# Building a nanobody interface on a GIY-YIG nuclease family protein

The target is a GIY-YIG nuclease family protein from the Terrabacteria group, possibly a single domain of it: MKGRVRGMEELLEKVNKLPEEPGVYLFKDDAGQVLYVGKAVSLRHRVRSYFQGSQSPKVLALLEKARDLAYIVTANEVEALVLEANLIKQHRPRYNVVLKDDKTYPY
The binder is a nanobody, numbered sequentially along the chain shown rather than by an antibody scheme, and it starts as: EVQLQASGGGLVQAGGSLRLSCAASRSISGFMVMGWYRQAPGKQRELVASILRSGFIIYPDSVKGRFAISRDNAENTVYLQMNSLKPEDTAVYYCNTLDSITEEFWGQGTQVTVSS

Here is the predicted structure of the unmutated complex.
Amino acid sequence: MKGRVRGMEELLEKVNKLPEEPGVYLFKDDAGQVLYVGKAVSLRHRVRSYFQGSQSPKVLALLEKARDLAYIVTANEVEALVLEANLIKQHRPRYNVVLKDDKTYPY
Amino acid sequence: EVQLQASGGGLVQAGGSLRLSCAASRSISGFMVMGWYRQAPGKQRELVASILRSGFIIYPDSVKGRFAISRDNAENTVYLQMNSLKPEDTAVYYCNTLDSITEEFWGQGTQVTVSS
């Protein structure tokens, strides 16, 4: 093993410990690069949903790359929206672009 | 550039089983994601099963416990074992893979019809 590459099991442990609070979450790869930024009314429910139900191939690709999770609790959904926008501008996450344009995404 | 050939569909009685195969035209060991989707007439295409390069597997609740995805890297093939089939499983089944986030490939569909 080279470096501290975390497996999917460690990611899921972090997901299960998420609070049921509004906020912003960041999926990161094994190098700490931000892959995707999203907002939630409930961080726990939103992030868990990625590992359940029907997901598009590109969302599944995000999950294949994700090895770490960071989050920021906000006071409400409005703060989460603003913070999300700022973090997207700051990090320019590849998957925010890719998933925005994915029309094969199941509903 | 990657060709995916899905096969193994057919007509089966409720409670029966089928195994679908998705053969790739090149090595599958590097693909980020391989998965099976289905689409019934008048409905949206939905995920049935996926296997990530890491080996992590995702099933929606509608098929959990009845369907099993697996892969054979030596044969460049992904399988979907479907057990305890129900009429509502009737659909065209498609396999899909991503080599990268910008290189997505779909196979032609294979029809599965489950009679009551």

GIY-YIG domains are best known for cutting DNA. All structures here are computed, and every claim about binding comes from a structure prediction model, not from a laboratory test.

The modelled site is a mostly helical face of the target. Target residues L60, A61 and L63 offer a greasy surface, with P57 at one end and M8, L12 and F51 nearby. Charged residues E64, K65 and R94 lie among them. In the starting design, binder residues V33, L47, S50 and L52 reach the leucine surface, and R53 forms a salt bridge with E64. Y37, N96, L98, E104 and W106 gather around P57, while F56 covers M8, L12 and F51.

## The third loop near P57

What happens if L98 is replaced by valine, L98V? This CDR3 leucine rests against the target's P57. The variant ranks better than the starting design and becomes the template. V98 keeps P57 and adds A61, while nearby T102 now meets Y95 and E104 meets K58. I101 loses its packing on R94 and Y95. A smaller nonpolar side chain probably suits this spot.

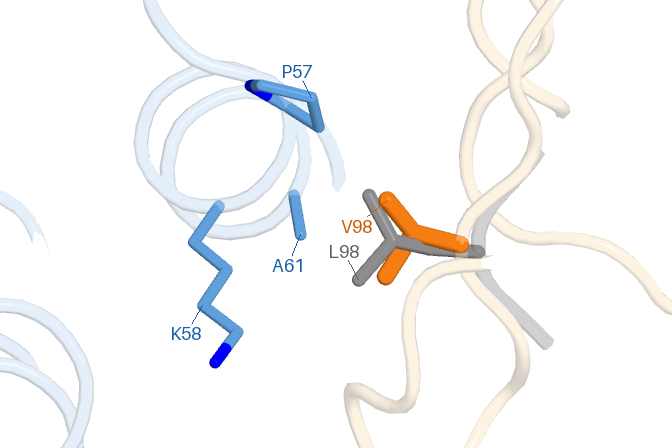
Close-up of L98V, with the old side chain in gray, the new one in orange and target residues P57, K58 and A61 in blue. Each close-up shows one of several predicted models, with close polar atoms joined by dashes; the text counts only contacts that most of the models share.

Can the same loop take V98L/D99V/T102G? In the template, V98 packs against P57 and A61, T102 against Y95, and D99 has no steady partner. The predicted effect is strongly negative, so the template stands. The model finds no reliable placement for the variant, so there are no new contacts to read. Glycine has no side chain to offer Y95, which may contribute, but the three replacements cannot be separated.

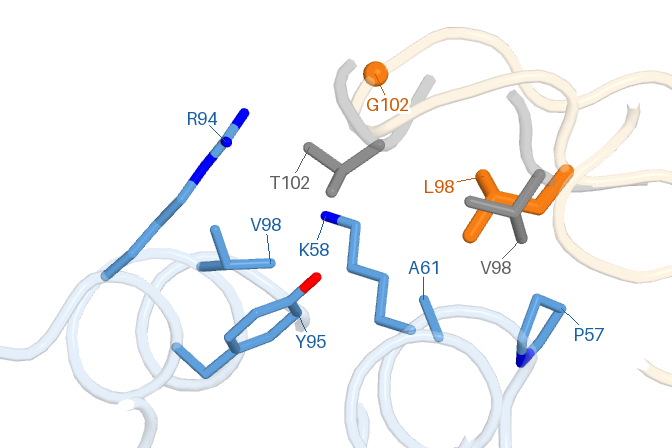
Close-up of V98L and T102G, with target residues P57, K58, A61, R94, Y95 and V98.

## Position 52 above the helix leucines

How does a polar side chain fare at position 52, in L52N? The CDR2 leucine sits on L60, L63 and E64 of the target. The variant is inferior by the score, and the template is kept. N52 touches only E64. The backbone hydrogen bonds from R53 and S54 to E64 disappear, as does S54's further hydrogen bond with E64, although T102 gains one with R94. A polar side chain is likely a poor partner for two leucines.

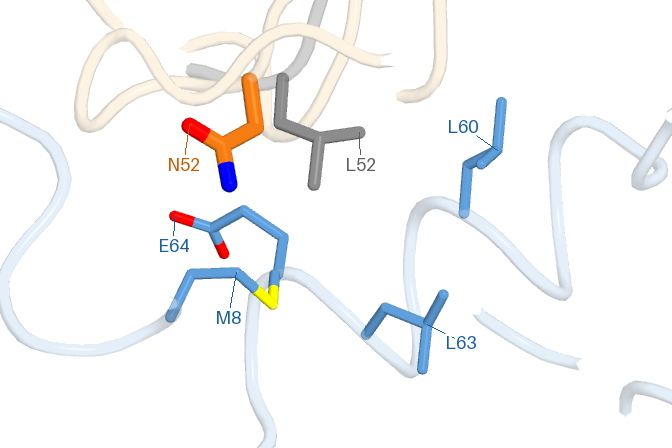
Close-up of L52N, with target residues M8, L60, L63 and E64.

What if position 52 stays greasy while its neighbor turns polar, in L52I/I58T? L52 covers L60, L63 and E64, and I58 only grazes a group that includes F51, G53 and L60. The calculation strongly disfavors the pair, and the template is unchanged. No trustworthy pose emerges, so the contacts cannot say which replacement matters more. Threonine's added polarity may not suit the greasy surroundings.

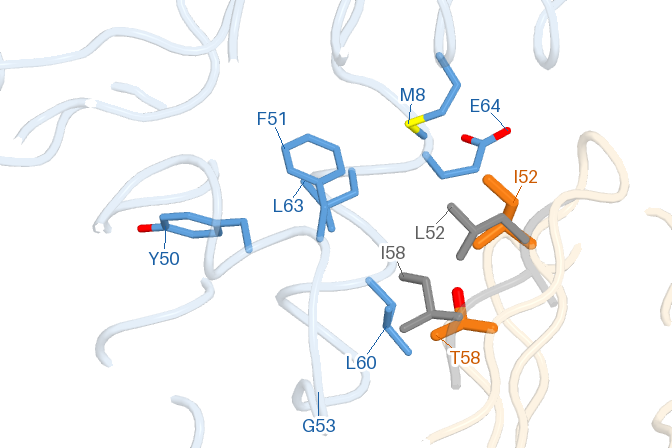
Close-up of L52I and I58T, with target residues M8, Y50, F51, G53, L60, L63 and E64.

Is a shorter nonpolar side chain enough, as in L52V? The leucine it replaces spans L60, L63 and E64. Predicted binding is sharply reduced, and the template remains. The model cannot place this variant dependably either. Only one residue differs, so the loss traces to position 52, where valine may be too small to fill leucine's place.

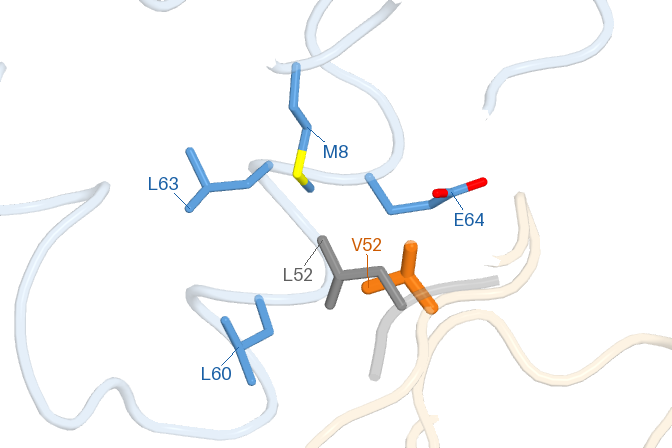
Close-up of L52V, with target residues M8, L60, L63 and E64.

And a larger one, in L52F/S100G? L52 has the same three partners, while S100, in CDR3, makes only slight contact with R94. The variant ranks worse, and the template carries on. F52 keeps L60, L63 and E64 and even adds M8, but R53 loses its backbone hydrogen bond to E64 and V33 loses A61. The bulkier ring may disturb its neighbors, though S100G could share the blame.

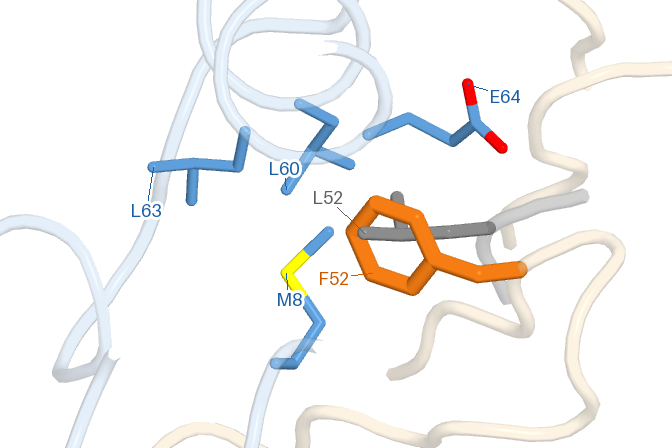
Close-up of L52F, with target residues M8, L60, L63 and E64.

## From the first loop to the third

Does the interface accept V33Q/N96F/T102Y, spread over two loops? V33, in CDR1, packs on L60 and A61; N96 meets P57, and T102 meets Y95. The variant ranks far worse, leaving the template in place. With no dependable pose, the three effects stay tangled. Placing polar glutamine against L60 and A61 is one plausible cost.

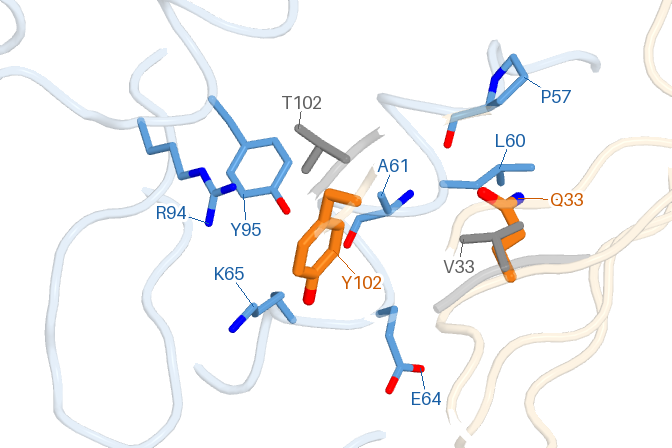
Close-up of V33Q and T102Y, with the variant laid onto the earlier design's pose and target residues P57, L60, A61, E64, K65, R94 and Y95.

What does I101A/T102V do at the far end of CDR3? I101 has only a glancing contact with R94, and T102 packs on Y95. The pair is favored by the calculation and becomes the new template. A101 still just grazes R94, while V102 holds Y95 and adds K58. Valine is less polar than threonine at a similar size, which may help the packing, but the gain belongs to the pair.

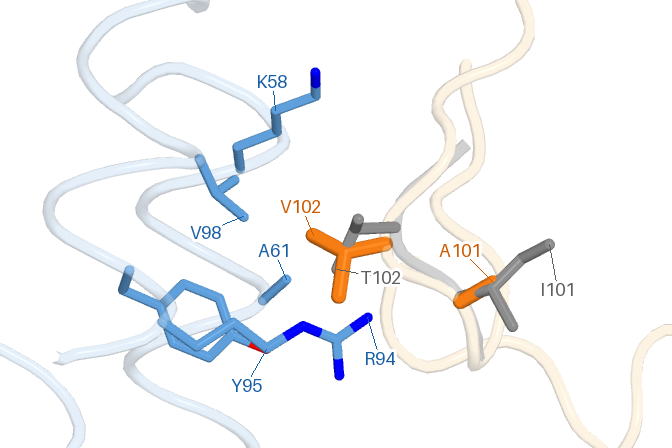
Close-up of I101A and T102V, with target residues K58, A61, R94, Y95 and V98.

Can V33M/L52K/I58V work around the leucine surface? V33 lies on L60 and A61, L52 on L60, L63 and E64, and I58 lightly touches F51, G53, L60 and L63. Predicted binding drops heavily, so the template is retained. The model again offers no reliable pose. A charged lysine over L60 and L63 is a likely burden, even with acidic E64 close by, but the other two replacements may also contribute.

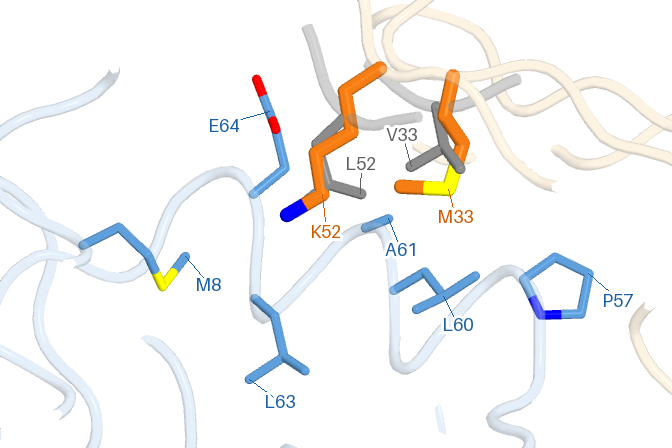
Close-up of V33M and L52K, with target residues M8, P57, L60, A61, L63 and E64.

## The tip of the second loop

Is S54 interchangeable with asparagine, S54N? The serine packs on R4 and hydrogen-bonds with E64, including through its backbone. Predicted binding is essentially unchanged, and the template stays as it is. N54 turns to V5 instead and R53 loses its backbone hydrogen bond to E64, while F56 gains F51. These gains and losses may roughly cancel.

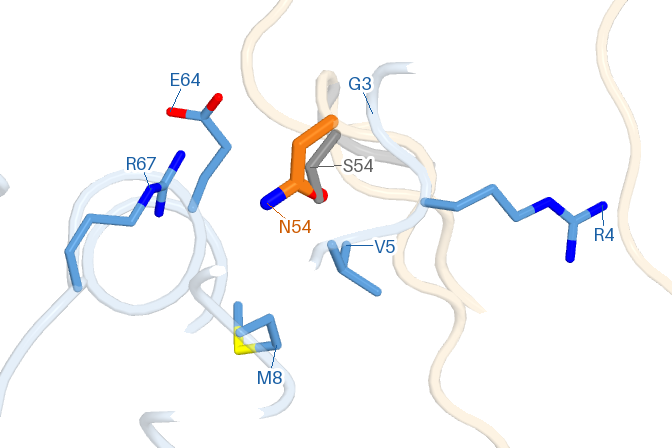
Close-up of S54N, with target residues G3, R4, V5, M8, E64 and R67.

## The third loop beside K58 and Y95

Could large aromatic side chains fill out CDR3, in V98F/A101W/E104W? V98 packs on P57 and A61, A101 brushes R94, and E104 touches P57 and K58, with the target's like-charged D102 nearby. The predicted effect is strongly negative, and the template holds. No dependable pose is available. So much added bulk may crowd the surface, but the variant does not show which replacement does the harm.

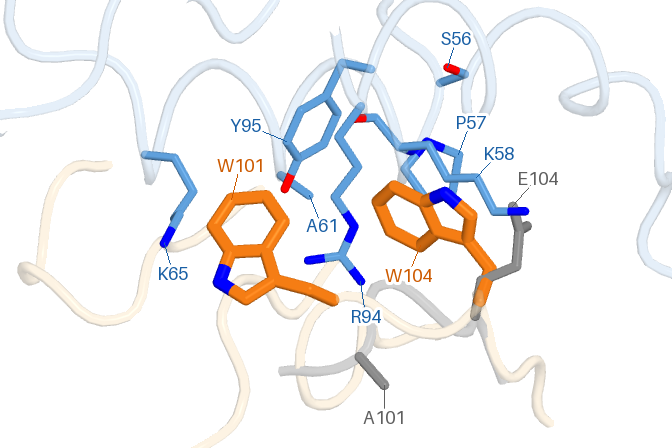
Close-up of A101W and E104W, with the variant laid onto the earlier design's pose and target residues S56, P57, K58, A61, K65, R94 and Y95.

What about F56I/N96P/V102T, which touches both loops? F56 covers M8 and L12, N96 sits on P57, and V102 packs on K58 and Y95. The variant is far inferior by the score, and the template is not replaced. I56 keeps only M8, P96 still meets P57, and T102 trades K58 for R94 and V98. L52 also loses L60 and L63. Isoleucine lacks the aromatic ring of F56, a possible factor among three.

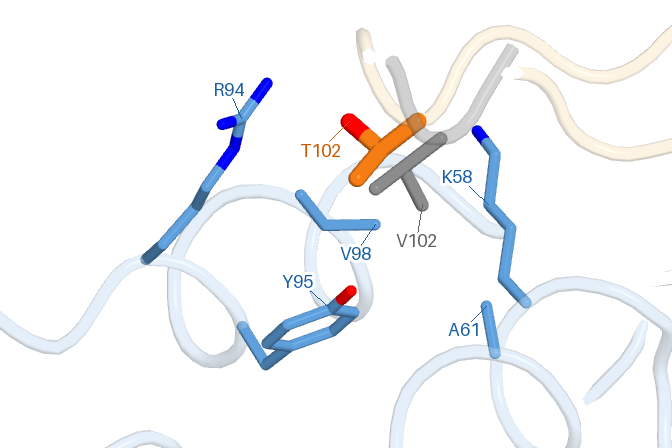
Close-up of V102T, with target residues K58, A61, R94, Y95 and V98.

## The second loop, from L52 to I58

How does L52I behave without a partner replacement? L52 still spans L60, L63 and E64. The variant ranks worse, so leucine stays in the template. I52 touches only E64, and the hydrogen bonds that R53 and S54 make with E64 are gone. Isoleucine matches leucine in size and greasiness, so side-chain shape probably matters here.

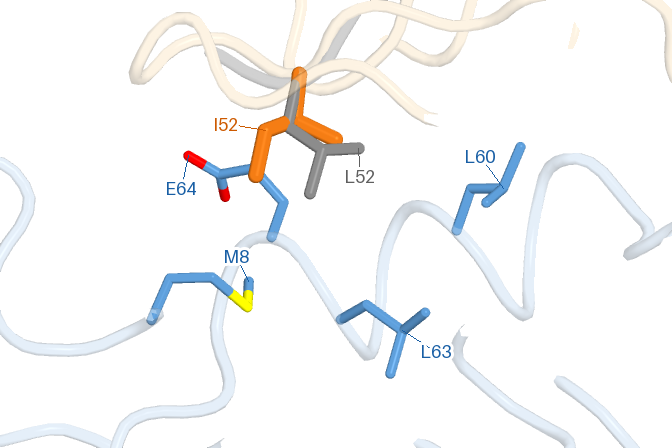
Close-up of L52I, with target residues M8, L60, L63 and E64.

Can the loop's tip become R53P/S54F/G55S? R53 pairs with E64 through a salt bridge and a backbone hydrogen bond, S54 contacts R4 and E64, and G55 lies close to V5. The calculation disfavors this variant by a wide margin, and the template persists. The pose is too uncertain to interpret. Proline cannot replace arginine's positive charge opposite E64, a probable part of the loss.

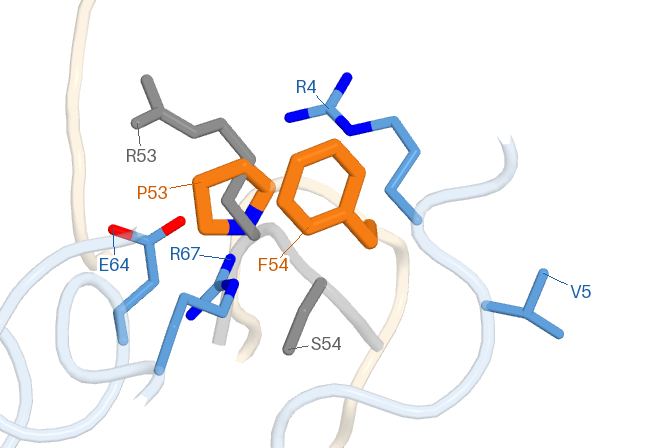
Close-up of R53P and S54F, with target residues R4, V5, E64 and R67.

What does leucine do at position 58, in I58L? The isoleucine makes only light contact with F51, G53, L60 and L63. Predicted binding is improved, and L58 joins the template. It now packs on Q52, while F56 exchanges L12 for F51. Leucine's different shape may let it settle better at this edge.

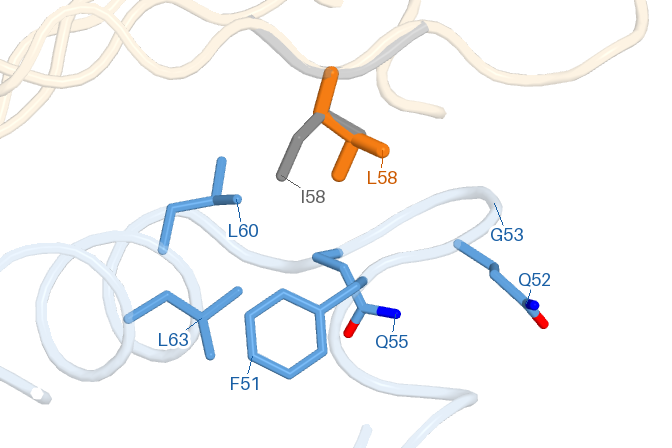
Close-up of I58L, with target residues F51, Q52, G53, Q55, L60 and L63.

And S54R/F56Y/S100E, which places two charges and a hydroxyl? S54 hydrogen-bonds with E64, F56 packs on M8 and F51, and S100 barely meets R94. The variant ranks better and is carried forward. R54's side chain hydrogen-bonds to the backbone of R6, L63, E64 and A66 and packs on M8, E64 and R67, despite R67's like charge. Y56 keeps M8 and F51, and E100 forms a salt bridge with K65. The new polar and charged contacts plausibly help, but the credit is shared.

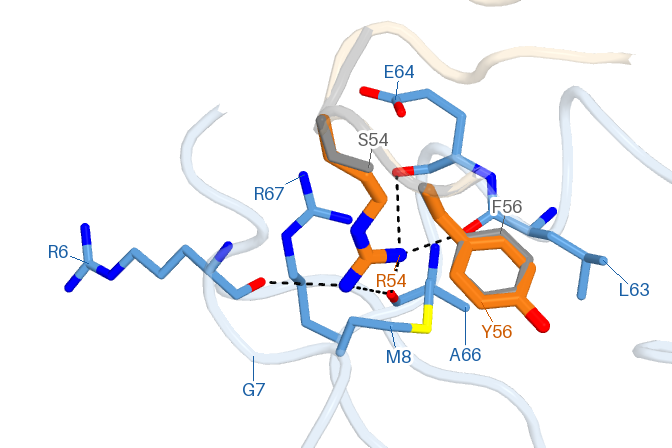
Close-up of S54R and F56Y, with target residues R6, G7, M8, L63, E64, A66 and R67.

## The assembled design

This last variant is the best overall, ranking far better than the start, with a confidently predicted interface. It combines L98V, I101A/T102V, I58L and S54R/F56Y/S100E: EVQLQASGGGLVQAGGSLRLSCAASRSISGFMVMGWYRQAPGKQRELVASILRRGYILYPDSVKGRFAISRDNAENTVYLQMNSLKPEDTAVYYCNTVDEAVEEFWGQGTQVTVSS

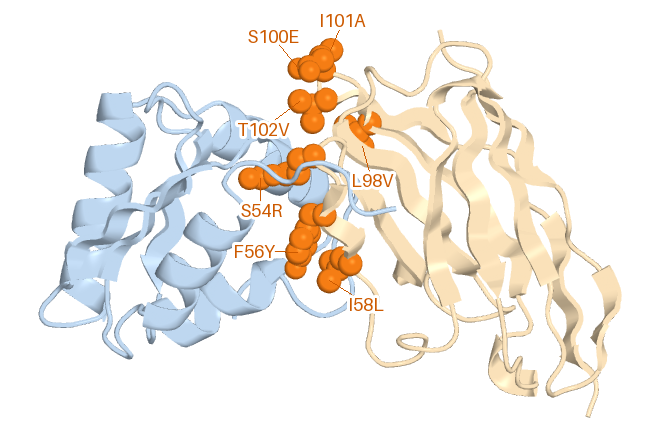
The whole final complex, with the target in pale blue, the binder in pale orange and the side chains that differ from the start as orange spheres.

## What this target wants from a binder

The predictions favor a greasy center with charges matched around it. Position 52 is the most thoroughly tried: leucine covers L60 and L63, and asparagine, valine and isoleucine each rank worse alone. Phenylalanine and lysine also fail there, though only in company. Position 98 favors valine over leucine against P57 and A61, and variants with larger side chains there do poorly in combination. Position 58 favors leucine over isoleucine.

Other lessons are less certain because replacements came together. V33 seems best left small and nonpolar against L60 and A61. Alanine at 101 with valine at 102 is favored as a pair, and an aromatic side chain at 56 keeps M8 and F51 covered. Around the rim, the predictions favor positive charge at 53 and 54 near E64, and negative charge at 100 facing K65. Asparagine at 54 changes little.

What to avoid, by the same predictions, is polar or charged side chains over the leucines, several large aromatics crowded into the third loop, and the loss of R53 opposite E64.